Side-chain replacements in an antibody Fv directed at a DUF4625 protein

A strand tyrosine, lying just beyond two aspartates in sequence, is the landmark of this site on the DUF4625 domain-containing protein from Ignavibacteria bacterium. All structures and binding changes described here are computational predictions, not experimental observations.

Target sequence: MRMILISFFLPLLFLSCSREKQVDFRIYDLDIYSIPIDEESTQQEVYASAKVEGFKTISENGNYKFHILLEADLITPDNKVVQSIARLDTTGVQSEKFGKYLNLEVSFILDEKYPLGKYQILLRGKDLMNNKVSEKRQEFTLD

Starting Fv: VH: EVQLQESGAELMKPGASVKISCKATGYASINNKFEWIKQRPGHSLEWIGEINLQSGSAYYNEKVKGKVTFTADASSNTAYMQLSSLTSEDSAVYYCARAAFAEVYWGQGTTLTVSS VL: DIELTQSPATLSVTPGDSVSLSCRASQSIVSNLHWYQQKSHESPRLLIKYASRLLSGIPSRFSGSGSGTDFTLSINSVETEDFGVYFCQQSLVSSSTFGGGTKLDIK

Co-folded model of the target and the binder:
Amino acid sequence: MRMILISFFLPLLFLSCSREKQVDFRIYDLDIYSIPIDEESTQQEVYASAKVEGFKTISENGNYKFHILLEADLITPDNKVVQSIARLDTTGVQSEKFGKYLNLEVSFILDEKYPLGKYQILLRGKDLMNNKVSEKRQEFTLD
Amino acid sequence: EVQLQESGAELMKPGASVKISCKATGYASINNKFEWIKQRPGHSLEWIGEINLQSGSAYYNEKVKGKVTFTADASSNTAYMQLSSLTSEDSAVYYCARAAFAEVYWGQGTTLTVSS
Amino acid sequence: DIELTQSPATLSVTPGDSVSLSCRASQSIVSNLHWYQQKSHESPRLLIKYASRLLSGIPSRFSGSGSGTDFTLSINSVETEDFGVYFCQQSLVSSSTFGGGTKLDIK
Repeated sequence: MRMILISFFLPLLFLSCSREKQVDFRIYDLDIYSIPIDEESTQQEVYASAKVEGFKTISENGNYKFHILLEADLITPDNKVVQSIARLDTTGVQSEKFGKYLNLEVSFILDEKYPLGKYQILLRGKDLMNNKVSEKRQEFTLD
Repeated sequence: EVQLQESGAELMKPGASVKISCKATGYASINNKFEWIKQRPGHSLEWIGEINLQSGSAYYNEKVKGKVTFTADASSNTAYMQLSSLTSEDSAVYYCARAAFAEVYWGQGTTLTVSS
Repeated sequence: DIELTQSPATLSVTPGDSVSLSCRASQSIVSNLHWYQQKSHESPRLLIKYASRLLSGIPSRFSGSGSGTDFTLSINSVETEDFGVYFCQQSLVSSSTFGGGTKLDIK
């Protein structure tokens, strides 16, 4: 009699609450570029840039704080993996809420012994406030 | 080496639309962001937004929403910015730039003059 | 938006002087602050990224420091090619923003 109506209303209330909370930690829009170390060097500094959203912020004494770890793995043309070739451990604190996403970047140096060809970067992110993880892979060419 | 070549100067009337192009050469990455920056004479630089050349994903400064549309042609390594409903406040040099967040490579700039 | 306030607006010096240019952010940007030089009729040129990382090919007389909200660009012994306008940029929070600039003029 009334039992069916209670069950039906409960799912709708849960769905409404869930929708208000649904911002998952993720890395997206990964872009790779490189810059020569100097005019005479064959060495390149490679940058992996991405947007990061859905990170947890904690509110403390009127401030908001985030803590994010990014690590990059390099996959060479011959499928060798260089784990954690770049790392960024970053924390931000401010009196206002952070925007929807952050622009974060890691970099590493490739010297002339790295062959020309197609590489991949696996960018791995960890939200150190709640241990959620996300990763993104992007191909680039060293030529 | 990376080079960014923008389309030529434009003289436009109020209410018109214009499309500015930026072609990248000497770059082999398949996922690249192009940034667009405005500079009015005697003023600072203003970030307009960015587009990912491969995915077509675009992000705009909220202050220019409805004014600006980004498009891209990955096969020609070219980004486009269209400005609509031009006013004298749109008169500026428009730069394209590349290397996300800290712009390393810059186009030569496209001067847009809007006058009646 | 994060406001970047540069001071002074204009700085007049003689070649050989050492100078410091200030950039203050309206909220913390950690170290996501970049410095550009723009000479008359030229595109901007990146000098320093992430507050203190000098870009390849930039003279060592340029240096940067700071974190959080207060940042400084220093030029030790200014040379004649250094005159122009200097901008700071934050890249941590969208939309990215630039300071109003500091014009470095010959006295």

Numbering is sequential along each chain. Binder residues are labelled heavy or light, and unlabelled residues belong to the target. Initially, heavy A99 rests against the tyrosine, Y33, while heavy K33 and the backbone of heavy N32 engage the aspartates, D29 and D31. CDR-L3 runs along Y101 to N103. Each step modifies the reference, meaning the best design up to that point.

Step 1. Computed against the starting design, light V30->A/L92->Y is negative for binding. In the reference, light V30 only grazes T90 to G92, whereas light L92 lies against L102 and shares a backbone hydrogen bond with N103. The variant has no reliable pose, so the loss cannot be traced to either replacement. Neither is kept.

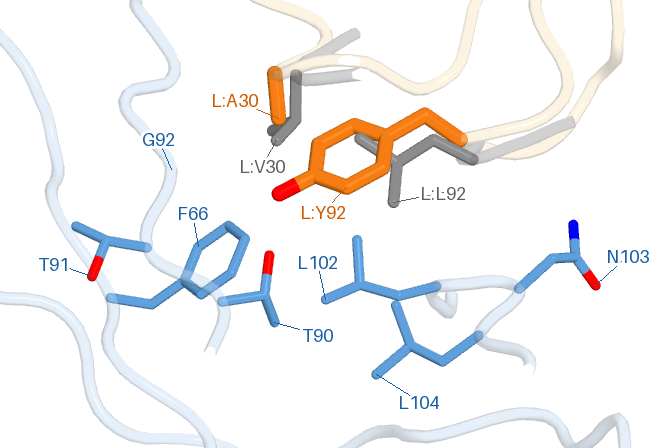
Light V30->A/L92->Y near F66, T90 and L102, with old side chains in gray, new ones in orange and target residues in blue. Each close-up shows one of several predicted models, with close polar atoms joined by dashes; the description keeps to bonds found in a majority of the models.

Step 2. With heavy I30->Y/F101->M and light N32->L, the predicted grip on the target is about as tight as before. Heavy Y30 gives a previously idle position contacts with I32 to S34, F140 and T141, including a hydrogen bond to S34. Heavy M101 keeps N103 but exchanges S49 and A50 for L104 and E105, and light L32 gives up a hydrogen bond to the N103 backbone. Gains and losses may cancel, and the reference stands.

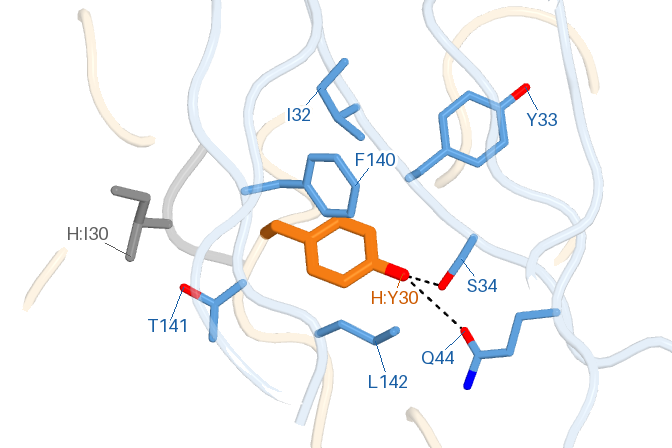
Heavy I30->Y near Y33, S34 and F140, with the old binder laid onto the new pose.

Step 3. If light S91->I were made, binding would be expected to suffer severely. Light S91 hydrogen-bonds to N103 through its backbone, and the variant cannot be placed with confidence. A larger, branched side chain may distort the loop that presents this backbone. The serine stays.

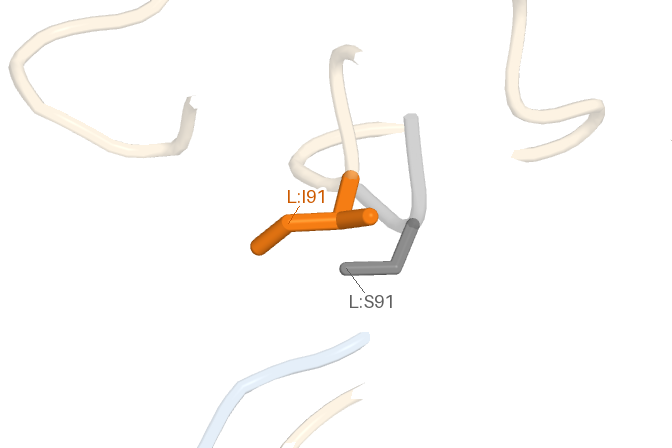
Light S91->I, with no target residue close enough to be drawn.

Step 4. Light L92->F is computed to be strongly negative for binding. The leucine's contacts with L102 and N103 have no dependable new pose to be compared with, so the result remains unexplained. The reference is unchanged.

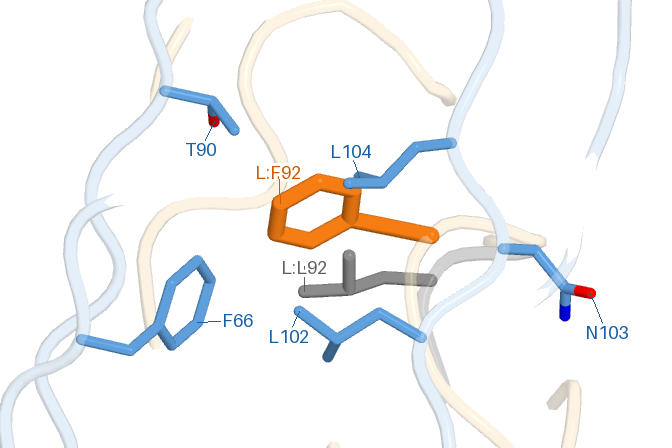
Light L92->F beside F66, T90 and L102 to L104.

Step 5. The variant with heavy N31->S and light L92->F has a tighter predicted grip than before. Where heavy N31 only skimmed D31 and I32, the serine hydrogen-bonds to D31 and meets Y33. Light F92 retains the N103 backbone bond and extends its packing from L102 to F66, T90 and L104, a largely nonpolar patch suited to a phenyl ring. Only heavy S31 distinguishes this variant from step 4, so the serine helps when light F92 is present, perhaps by letting the Fv seat properly. The pair enters the reference.

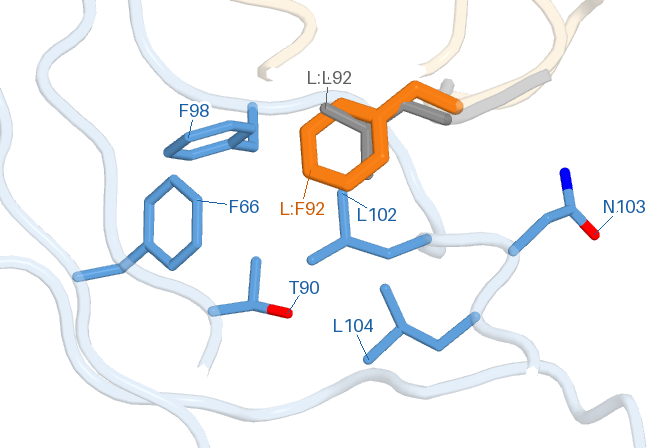
Light L92->F among F66, T90, F98, L102 and L104.

Step 6. Making heavy K33->G and light F92->L would be expected to compromise binding. Glycine forfeits the salt bridge to D29 and the packing against D31, although it also removes a positive charge close to K51. Light L92 holds the N103 backbone bond but leaves the nonpolar patch. The pose shifts, and heavy S31 loses its bond to D31. New contacts with Y33, K100 and Y101 apparently do not compensate, and both replacements are discarded.

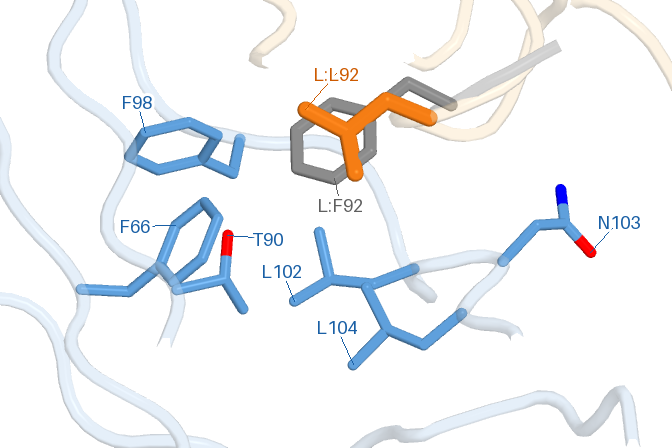
Light F92->L near F66, T90, L102 and L104.

Step 7. Relative to the reference, heavy I30->M/S31->Y with light I29->Y is computed as strongly negative for binding. Heavy M30 reaches F140, and light Y29, at a position formerly without steady contact, meets G92 and F98 and hydrogen-bonds to Q94. Heavy Y31 still touches Y33 but lacks the serine's bond to D31. That bond may matter more than the added surface, though the replacements are not separated. None is retained.

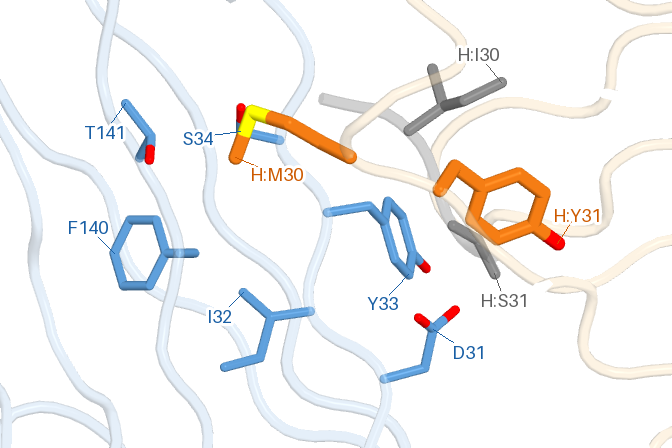
Heavy I30->M/S31->Y near D31, Y33 and F140, with the old binder laid onto the new pose.

Step 8. With heavy S55->T and light S28->P/R53->L, the modelled grip is much looser. No trustworthy pose emerges, so explanations are tentative. Leucine cannot reproduce the salt bridge from light R53 to E45, and proline may disturb the backbone bond from light S28 to Q94. Heavy S55 has only marginal contact with D29 to lose. The reference stands.

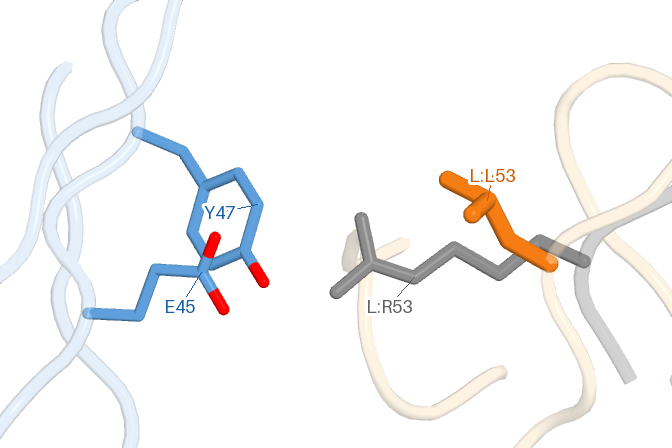
Light R53->L beside E45 and Y47.

Step 9. If heavy S31->G/S57->N and light S94->L were made, predicted binding would fall sharply. Heavy G31 loses the D31 hydrogen bond and most contact with Y33. Light L94 lies against K51, Y101 and N103, but without the serine's hydrogen bonds to the Y101 backbone. Heavy N57 makes closer contact with D29. Added packing seems a poor exchange for the lost polar bonds, and the set is dropped.

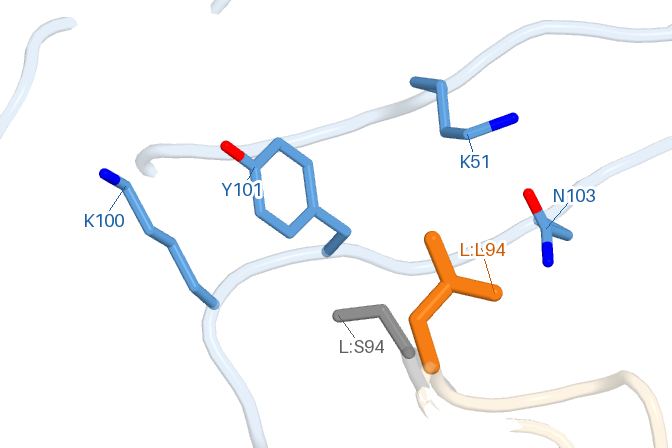
Light S94->L near K51, K100, Y101 and N103.

Step 10. Heavy N32->K/N52->T is computed to be essentially flat for binding. Heavy K32 maintains a hydrogen bond to D31 through its backbone, which may explain the tolerance, and heavy position 52 only brushes the target before and after. Bonds to D143 and I37 appear elsewhere, while CDR-L3 loses some contact with T90, L104 and Y101. Neither replacement is carried forward.

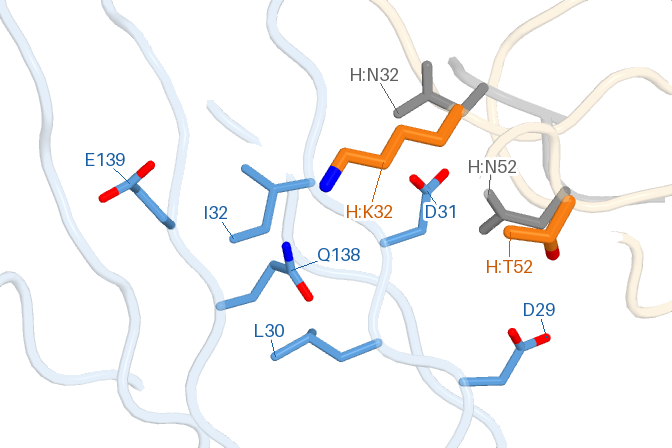
Heavy N32->K/N52->T near D29, D31 and Q138.

Step 11. The variant carrying heavy N32->F/S57->F and light F92->Y has a far looser predicted grip. It yields no credible pose. The phenylalanines replace polar residues beside the acidic D31 and D29, and light Y92 would bring a hydroxyl to the nonpolar patch. Any of these mismatches could contribute, and all three replacements are set aside.

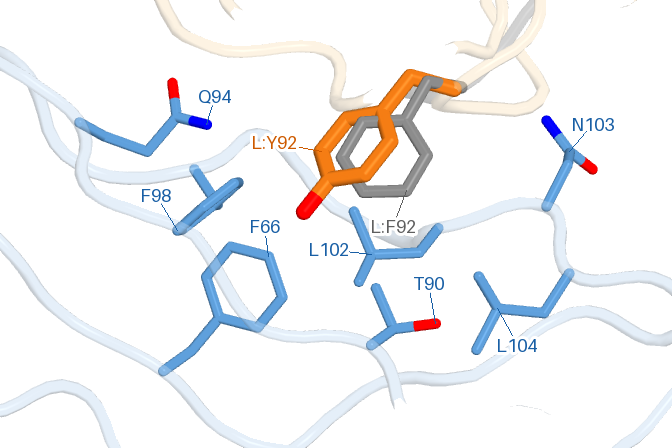
Light F92->Y near F66, T90, L102 and L104, with the variant laid onto the earlier design's pose.

Step 12. Introducing heavy I30->T would be expected to improve binding. The isoleucine grazes Y33 and the threonine grazes I32 and Y33, so direct contacts explain little. Elsewhere, the heavy A100 backbone gains a hydrogen bond to Y33 and light V93 meets F98, suggesting an indirect effect on seating. Heavy T30 joins the reference.

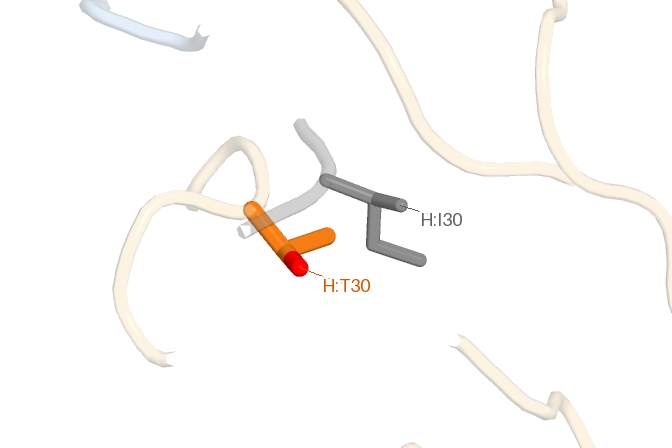
Heavy I30->T, with no target residue within drawing range.

Step 13. Computed against the reference, heavy A100->P/A102->G with light S94->G is positive for binding. Heavy P100 preserves the backbone bond to Y33 and adds packing against it, a common pairing of proline with an aromatic ring. Heavy position 102 remains without steady contact. Light G94 trades packing against Y101 for backbone hydrogen bonds to Y101 and N103, plausibly because glycine permits a closer approach. Light D1 also gains a salt bridge to K100, while a few packing contacts lapse. The three replacements are adopted together, their separate contributions unknown.

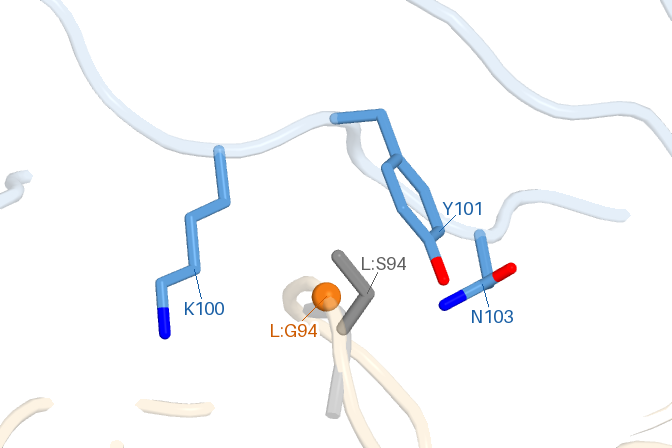
Light S94->G beside K100, Y101 and N103.

Step 14. The heavy S57->N variant's predicted grip is neither appreciably tighter nor looser. Both side chains only skim D29, and the serine is kept. This suggests that the loss in step 9 stems from the other replacements, although the background differs.

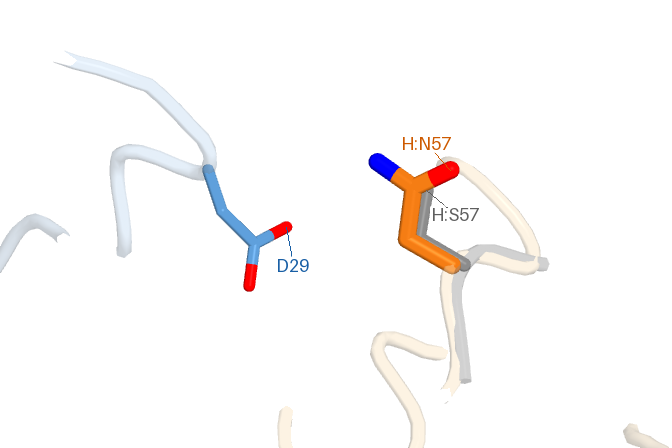
Heavy S57->N beside D29.

The best design is that of step 13, which carries heavy I30->T/N31->S/A100->P/A102->G and light L92->F/S94->G. It is predicted to bind far better than the starting Fv, with a confidently modelled interface.

Final Fv: VH: EVQLQESGAELMKPGASVKISCKATGYASTSNKFEWIKQRPGHSLEWIGEINLQSGSAYYNEKVKGKVTFTADASSNTAYMQLSSLTSEDSAVYYCARAPFGEVYWGQGTTLTVSS VL: DIELTQSPATLSVTPGDSVSLSCRASQSIVSNLHWYQQKSHESPRLLIKYASRLLSGIPSRFSGSGSGTDFTLSINSVETEDFGVYFCQQSFVGSSTFGGGTKLDIK

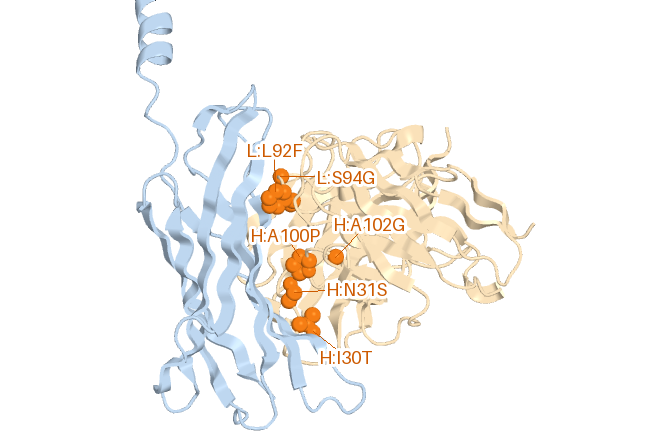
The final complex, with the target in pale blue, the binder in pale orange and side chains that differ from the start as orange spheres.

The predictions favor a binder that holds two stretches of this target. Along D29 to Y33, they favor threonine at heavy 30, a small hydrogen-bonding serine at heavy 31 and, on evidence from combined replacements, lysine at heavy 33 and proline at heavy 100. Along Y101 to L104, they favor backbone hydrogen bonding from CDR-L3, with small residues at light 91 and 94. Phenylalanine at light 92 covers the adjoining nonpolar patch, but appears in improved designs only alongside heavy S31. Salt bridges from light R53 to E45 and heavy E50 to K51 complete the interface.

The predictions disfavor isoleucine at light 91 and, less certainly because other replacements accompany them, tyrosine at light 92, leucine at light 94, phenylalanines beside the aspartates and removal of the salt bridges to D29 or E45. Extra packing gained at the cost of established hydrogen bonds brings no predicted benefit in these variants.